Researcher: The target is a DUF2087 domain-containing protein from Bacillota: MKEILKNFLDGNGVLTAFPAKRKMKLYALCYLAEKIGKDRVYSEAEINSLLCEWHSFGDPATLRRELYTHCFINRSPDGSKYRREQELPSVEELEKNYC

The starting design is an antibody Fv, numbered sequentially along each chain: VH: QVQLVQSGAEVKKPGASVKVSCKASGYTFTSYYMHWVRQAPGQGLEWMGRITPENGITKYAPRLQDRVTMTRDTSTSTVYMELSSLRSEDTAVYYCARLSFSDLRGPYYWGQGTTVTVSS VL: DVVMTQSPLSLPVTLGQPASISCKSSQSFANKDALQLFNWFQQRPGQSPRRLIYELSKLDSGVPDRFSGSGSGTDFTLKISRVEAEDVGVYYCMQLLYSPPTFGQGTRLEIK

In silico complex, binder last:
Amino acid sequence: MKEILKNFLDGNGVLTAFPAKRKMKLYALCYLAEKIGKDRVYSEAEINSLLCEWHSFGDPATLRRELYTHCFINRSPDGSKYRREQELPSVEELEKNYC
Amino acid sequence: QVQLVQSGAEVKKPGASVKVSCKASGYTFTSYYMHWVRQAPGQGLEWMGRITPENGITKYAPRLQDRVTMTRDTSTSTVYMELSSLRSEDTAVYYCARLSFSDLRGPYYWGQGTTVTVSS
Amino acid sequence: DVVMTQSPLSLPVTLGQPASISCKSSQSFANKDALQLFNWFQQRPGQSPRRLIYELSKLDSGVPDRFSGSGSGTDFTLKISRVEAEDVGVYYCMQLLYSPPTFGQGTRLEIK
Repeated sequence: MKEILKNFLDGNGVLTAFPAKRKMKLYALCYLAEKIGKDRVYSEAEINSLLCEWHSFGDPATLRRELYTHCFINRSPDGSKYRREQELPSVEELEKNYC
Repeated sequence: QVQLVQSGAEVKKPGASVKVSCKASGYTFTSYYMHWVRQAPGQGLEWMGRITPENGITKYAPRLQDRVTMTRDTSTSTVYMELSSLRSEDTAVYYCARLSFSDLRGPYYWGQGTTVTVSS
Repeated sequence: DVVMTQSPLSLPVTLGQPASISCKSSQSFANKDALQLFNWFQQRPGQSPRRLIYELSKLDSGVPDRFSGSGSGTDFTLKISRVEAEDVGVYYCMQLLYSPPTFGQGTRLEIK
């Protein structure tokens, strides 16, 4: 993911912009999802805080919603609990299914 | 009990380097980020960067990234912060801190601070 | 970097009276998700900093309920309803919304 996203990451691996094109957007979301612990339950604030460690443009809500919309994370019915999907798509799967 | 114990005070000349240690105990060292924050005399707090002890991956404040290096030794549960090309404005108390931005409900823990004096 | 500007920088207060500290951000916290990333720290004399308030208004463990935090947009406030002797120290706002994390320059609270 980092090599594919290199024009969107700084030297610390922090996302500096949310890609506009669907393919690159999905790579960025998968990259961010890799930072989320797969065996842990997060509050909304905890997910927002984690996303702010890995992006620099101050918009964790957009990233969180995009992660949910594209099924990288799950949300409880009342929106209070978030979990990452156990299995994330590979680069090959993203290219095959989303490109 | 969670403890973060830092190395002792240092006096340095401009252009030198300093390396401060922070030994962690009372918790699983590799499970939490370690941050470094400094405080110049009579000034506020400045975030310097963090290290992920499990894999050694770092993130530095852009202002310092050319001069700061953070490392860790998992066998001794110790993190290190090295600041090079010291200037008089680097005179400060340097803190290590277990801050978890992804676990807001958990308490934060701070080391006792290490005074670094850079005299010209 | 996002600049957090506190006022006043020095705040002498009579015991038992209220205190109010302002923090202004150079960048907006545009929505409630962003506001979750605003914090307050306290540093008592000779001690390391301690987190006081997280998620804008939530008191950390062991923080008395005379402390409260509020704000929106760029303007934030820490209030102490009745200042006690142990409240002497320096108070810092801190933001986690924009990278890198940044602190205010501090407000020194003293008893008159």

How does it sit?

Modeller: All structures and binding effects here are predicted, not measured. The Fv covers the target helix around A45 to W54 and neighbouring loops. Heavy-chain CDR-H3 meets target R40, E46, S49 and L50, while heavy-chain K59 reaches target N12, V14 and E53. Light-chain CDR-L1 lies along the helix and reaches target R64, and CDR-L3 follows target S56 to P60.

Researcher: With that as the template, what does heavy-chain L99F do?

Modeller: It ranks worse. This CDR-H3 leucine has no steady contact with the target, and the variant cannot be placed reliably, so contacts don't explain the result.

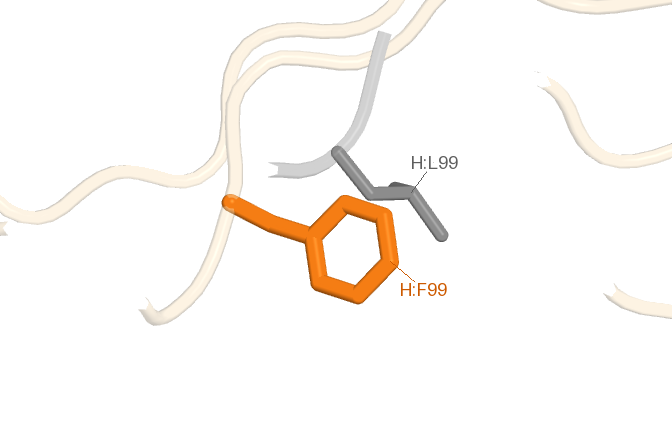
Heavy-chain L99F, old side chain gray and new orange; target residues, blue in close-ups, are too distant to appear. Throughout, dashed lines are the polar contacts of just the one model drawn; the text goes by what most predictions agree on, which may be fewer bonds.

Researcher: And heavy-chain E54D+F101L+L104D?

Modeller: Predicted binding is weaker, with no dependable pose. In the template, heavy-chain E54 makes no lasting contact, F101 has a backbone hydrogen bond to target S49, and L104 rests against target A45 and E46. Aspartate beside that glutamate could be repelled, though the changes aren't separated.

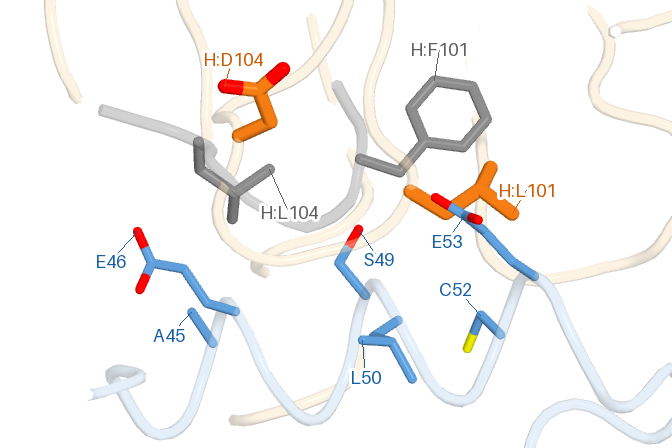
Heavy-chain F101L+L104D laid onto the template's pose, near target A45, E46 and S49.

Researcher: What about heavy-chain K59H+L104V with light-chain E55R?

Modeller: Predicted affinity is lower. Histidine may not reach target N12, V14 and E53 as lysine does, while the other changes alter side chains touching target A45. The variant's placement is uncertain, so none can be singled out.

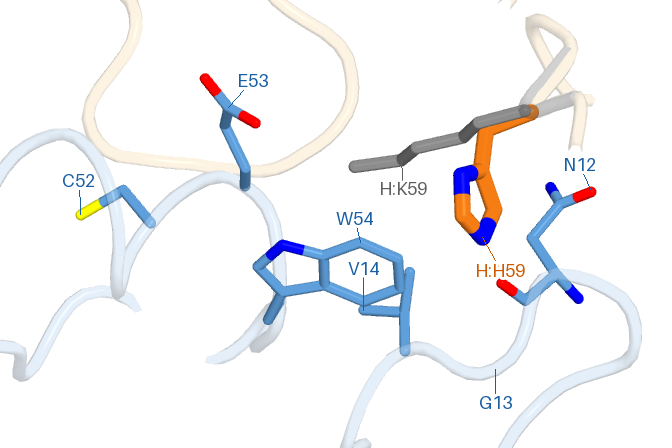
Heavy-chain K59H laid onto the template's pose, near target N12, V14 and E53.

Researcher: Heavy-chain R50Y with light-chain L37F?

Modeller: The pair is predicted to be damaging. Heavy-chain R50 grazes target E53 and W54, and light-chain L37 sits against target S49. Aromatic rings might crowd the helix, but no trustworthy pose confirms that.

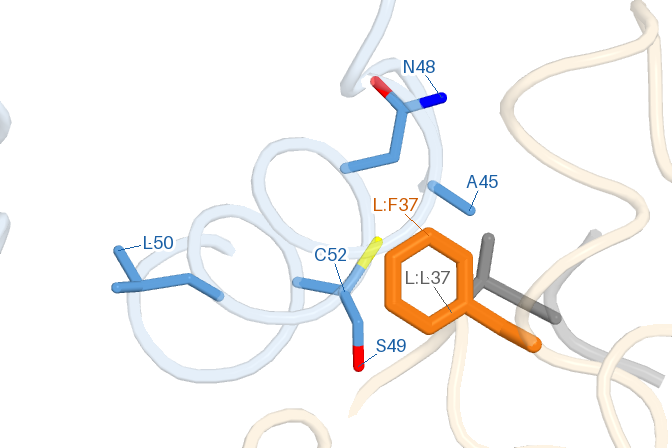
Light-chain L37F laid onto the template's pose, near target N48, S49 and C52.

Researcher: How does heavy-chain F101P+S102Y with light-chain L96R fare?

Modeller: The modelled interface improves, and this becomes the template. Light-chain L96 only brushes the helix, whereas arginine hydrogen-bonds to target S49 and forms a salt bridge with target E53. Heavy-chain Y102 keeps the backbone bond to target R40 and adds packing there, while heavy-chain P101 makes only light contact. Heavy-chain Y33 and R50 gain hydrogen bonds to target W54 and E53 respectively, and heavy-chain K59 loses its own. The new charge pair plausibly helps, but credit belongs to the group.

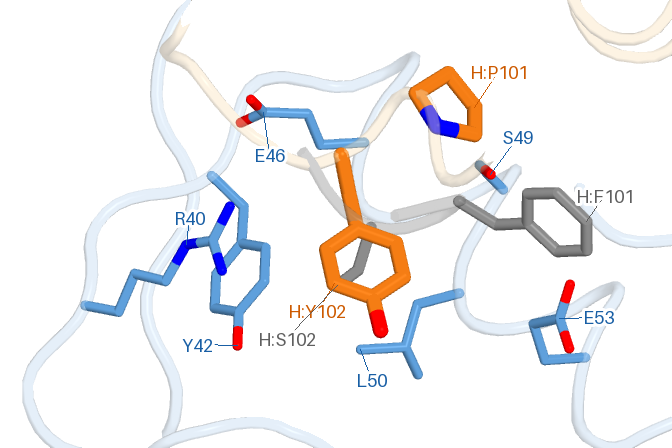
Heavy-chain F101P+S102Y with target R40, Y42, E46, S49 and L50.

Researcher: What of heavy-chain L104V with light-chain L37H+L97I?

Modeller: It ranks far worse and has no reliable pose. Heavy-chain L104 touches target E46, light-chain L37 target S49 and C52, and light-chain L97 target G58 and P60. Different branching or a polar ring may spoil those fits.

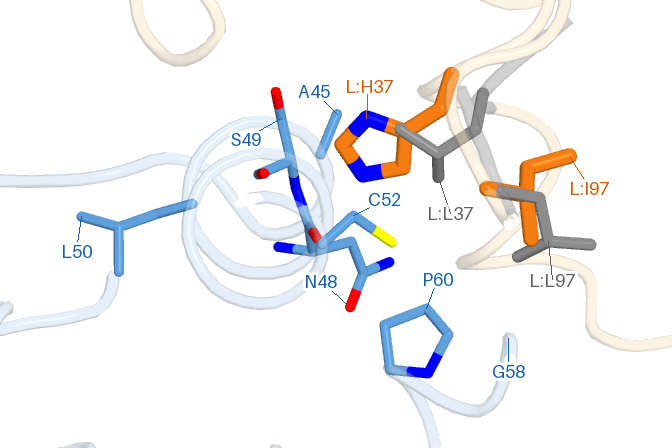
Light-chain L37H+L97I laid onto the template's pose, near target S49, C52, G58 and P60.

Researcher: Light-chain D33N alone?

Modeller: Predicted affinity is much lower. This CDR-L1 aspartate forms a salt bridge with target R64 and a hydrogen bond with target N48. Asparagine is similar in size but neutral, so the charge probably matters, despite target E44 nearby. The variant's own contacts are unresolved.

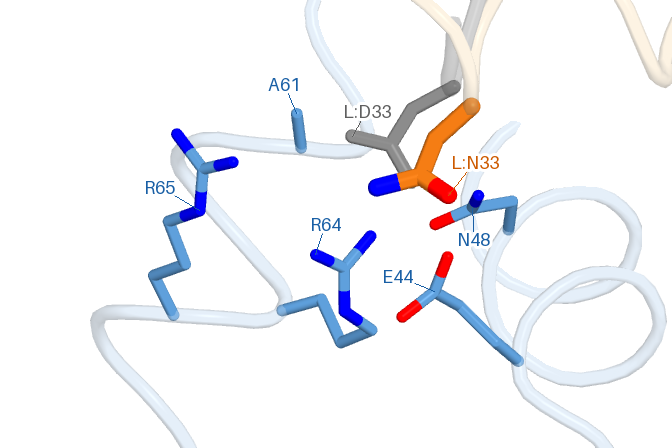
Light-chain D33N laid onto the template's pose, near target E44, N48 and R64.

Researcher: Heavy-chain R50Y with light-chain L97F?

Modeller: Predicted binding is far weaker, and placement is uncertain. Heavy-chain R50 now forms a salt bridge with target E53, which tyrosine cannot do. Phenylalanine may also be too bulky against target G58 and P60.

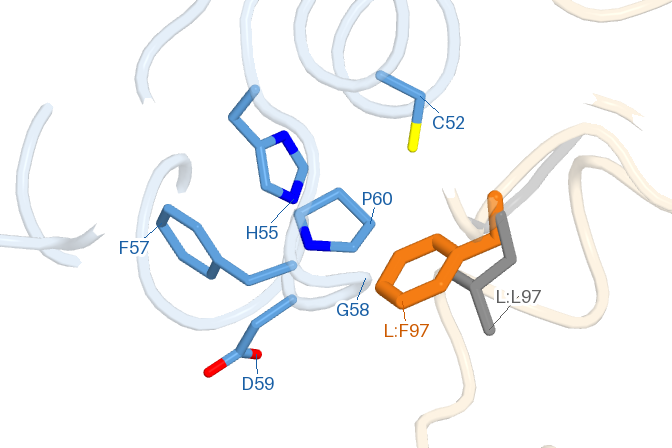
Light-chain L97F laid onto the template's pose, near target F57, G58 and P60.

Researcher: And a round with heavy-chain Y102V and light-chain L56A+Y98K?

Modeller: That is predicted to be very damaging, with no credible pose. It removes the heavy-chain ring against target R40 and L50 and the light-chain ring against target F57 and G58. Light-chain L56 has no stable contact. This round cannot apportion the loss.

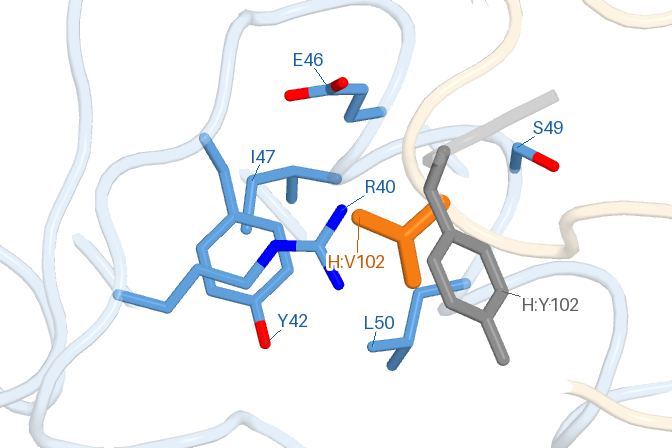
Heavy-chain Y102V laid onto the template's pose, near target R40, Y42 and L50.

Researcher: What about heavy-chain T52I+L99F?

Modeller: It ranks better and is carried forward. Neither old side chain steadily engages the target; isoleucine now skims target W54, and phenylalanine target E53. Heavy-chain K59 gains a salt bridge and hydrogen bond to target E53, and heavy-chain Y60 a backbone bond to target N12, while heavy-chain Y33, R50 and Y102 lose hydrogen bonds. Since L99F alone ranks worse in the starting design, its partner or the newer template may make the difference.

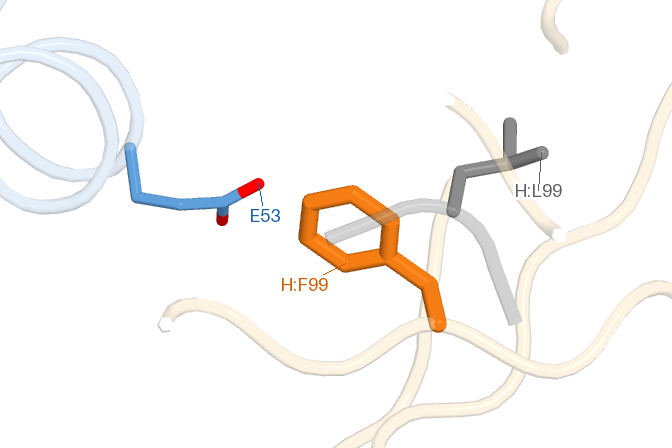
Heavy-chain L99F with target E53.

Researcher: Light-chain Y98N?

Modeller: The modelled interface deteriorates sharply. Tyrosine lies against target F57 and G58, whereas asparagine hydrogen-bonds to target K38 in a different pose. The broad ring probably helps hold CDR-L3 on its target loop.

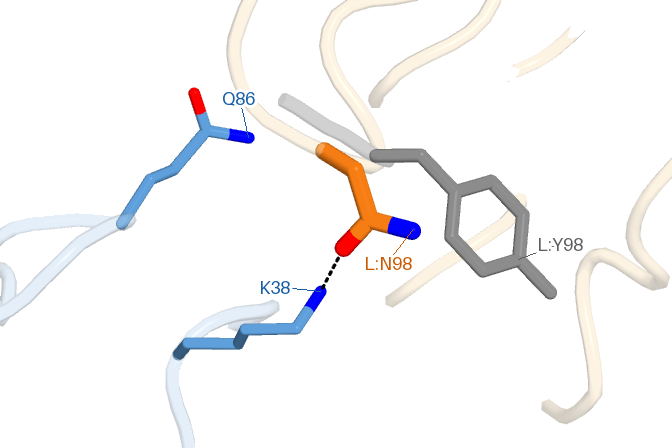
Light-chain Y98N, the old binder laid onto the new pose, with target K38 and Q86.

Researcher: Heavy-chain F99Y?

Modeller: Predicted affinity is higher, making this the template. Phenylalanine scarcely reaches target E53, while tyrosine, with its added hydroxyl, hydrogen-bonds to target S49. Heavy-chain P101 also settles against target L50 and E53. A polar tip seems to suit this polar patch of helix.

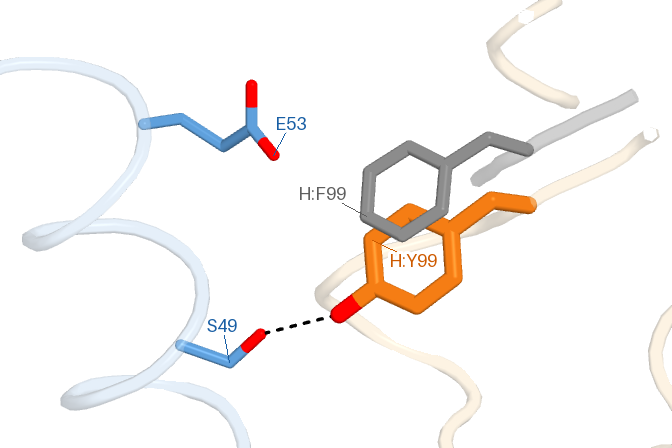
Heavy-chain F99Y with target S49 and E53.

Researcher: How about heavy-chain Y33N+R50M+Y99L?

Modeller: It ranks far worse. Asparagine trades packing against target E53 for a hydrogen bond, methionine gives up the salt bridge to that residue, and leucine loses the bond to target S49. Light-chain R96 also loses its bond to the target S49 backbone. Together these losses appear to outweigh the gains.

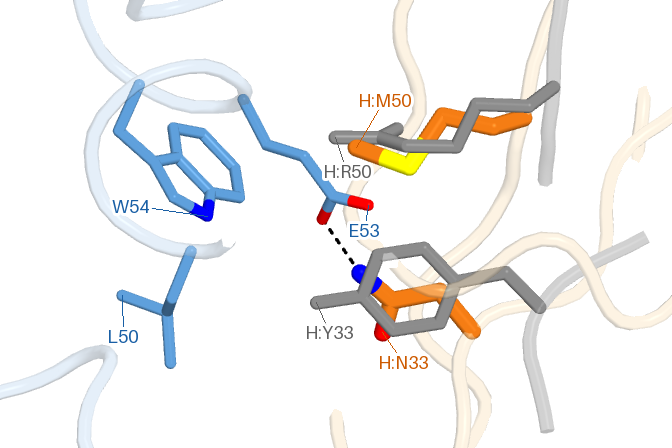
Heavy-chain Y33N+R50M with target L50, E53 and W54.

Researcher: Heavy-chain Y102V alone?

Modeller: Predicted binding is stronger, and valine joins the template. Tyrosine here touches target R40 and Y42. Valine keeps both, adds target L50 and restores the backbone bond to target R40, while heavy-chain Y99 gains a hydrogen bond to target E53. A compact side chain may let the loop sit closer. The earlier loss involving this change therefore probably reflects its companions or that template.

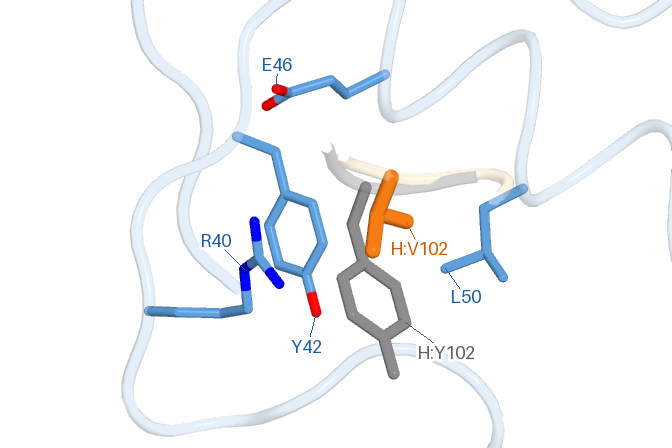
Heavy-chain Y102V with target R40, Y42, E46 and L50.

Researcher: Heavy-chain P101K?

Modeller: Predicted affinity is far lower. Proline fits against target L50 and E53, with a backbone bond to target S49; lysine merely grazes target R40. Neighbouring heavy-chain V102 and L104 lose packing too, despite new hydrogen bonds elsewhere. Proline's rigidity may be shaping CDR-H3.

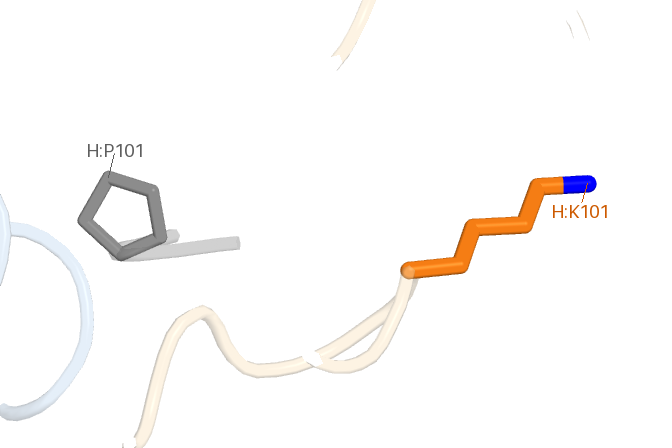
Heavy-chain P101K, the old binder laid onto the new pose, with no target residue near enough to draw.

Researcher: Heavy-chain Y99N with light-chain Q36F?

Modeller: The modelled interface deteriorates greatly. The shorter asparagine loses tyrosine's hold on target E53. Phenylalanine still touches target A45 but cannot make glutamine's hydrogen bond to target N48. Heavy-chain V102 and L104 also lose packing. Either change, or both, could be responsible.

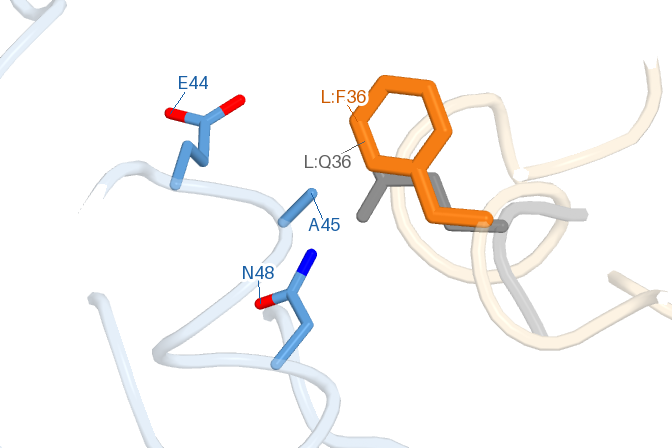
Light-chain Q36F with target E44, A45 and N48.

Researcher: Which design ranks best overall?

Modeller: The one with heavy-chain T52I+L99Y+F101P+S102V and light-chain L96R. It ranks far better than the start, and its interface is predicted with confidence. Its sequence is: VH: QVQLVQSGAEVKKPGASVKVSCKASGYTFTSYYMHWVRQAPGQGLEWMGRIIPENGITKYAPRLQDRVTMTRDTSTSTVYMELSSLRSEDTAVYYCARYSPVDLRGPYYWGQGTTVTVSS VL: DVVMTQSPLSLPVTLGQPASISCKSSQSFANKDALQLFNWFQQRPGQSPRRLIYELSKLDSGVPDRFSGSGSGTDFTLKISRVEAEDVGVYYCMQRLYSPPTFGQGTRLEIK

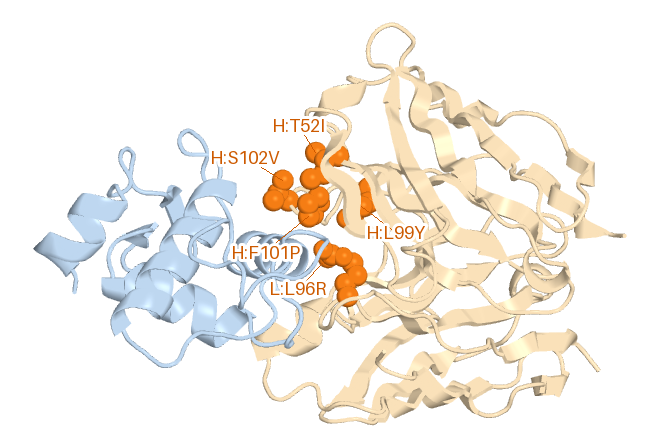
The whole final complex, target pale blue and binder pale orange, with side chains that differ from the start as orange spheres.

Researcher: What does this target want from a binder?

Modeller: The predictions favor positive charges and hydrogen-bond donors around target E53 and S49: heavy-chain R50, K59 and Y99, and light-chain R96. Beside them, they favor compact nonpolar packing, with heavy-chain P101 and V102 against target L50 and heavy-chain I52 against target W54. Light-chain position 33 is best acidic, facing target R64, and light-chain 98 aromatic, against target F57 and G58.

Single changes argue against neutralizing light-chain D33, making light-chain Y98 small and polar, or putting lysine at heavy-chain 101. More tentatively, from combined changes, the predictions favor keeping heavy-chain R50 charged, light-chain Q36 able to hydrogen-bond, and leucine at heavy-chain 104 and light-chain 37 and 97.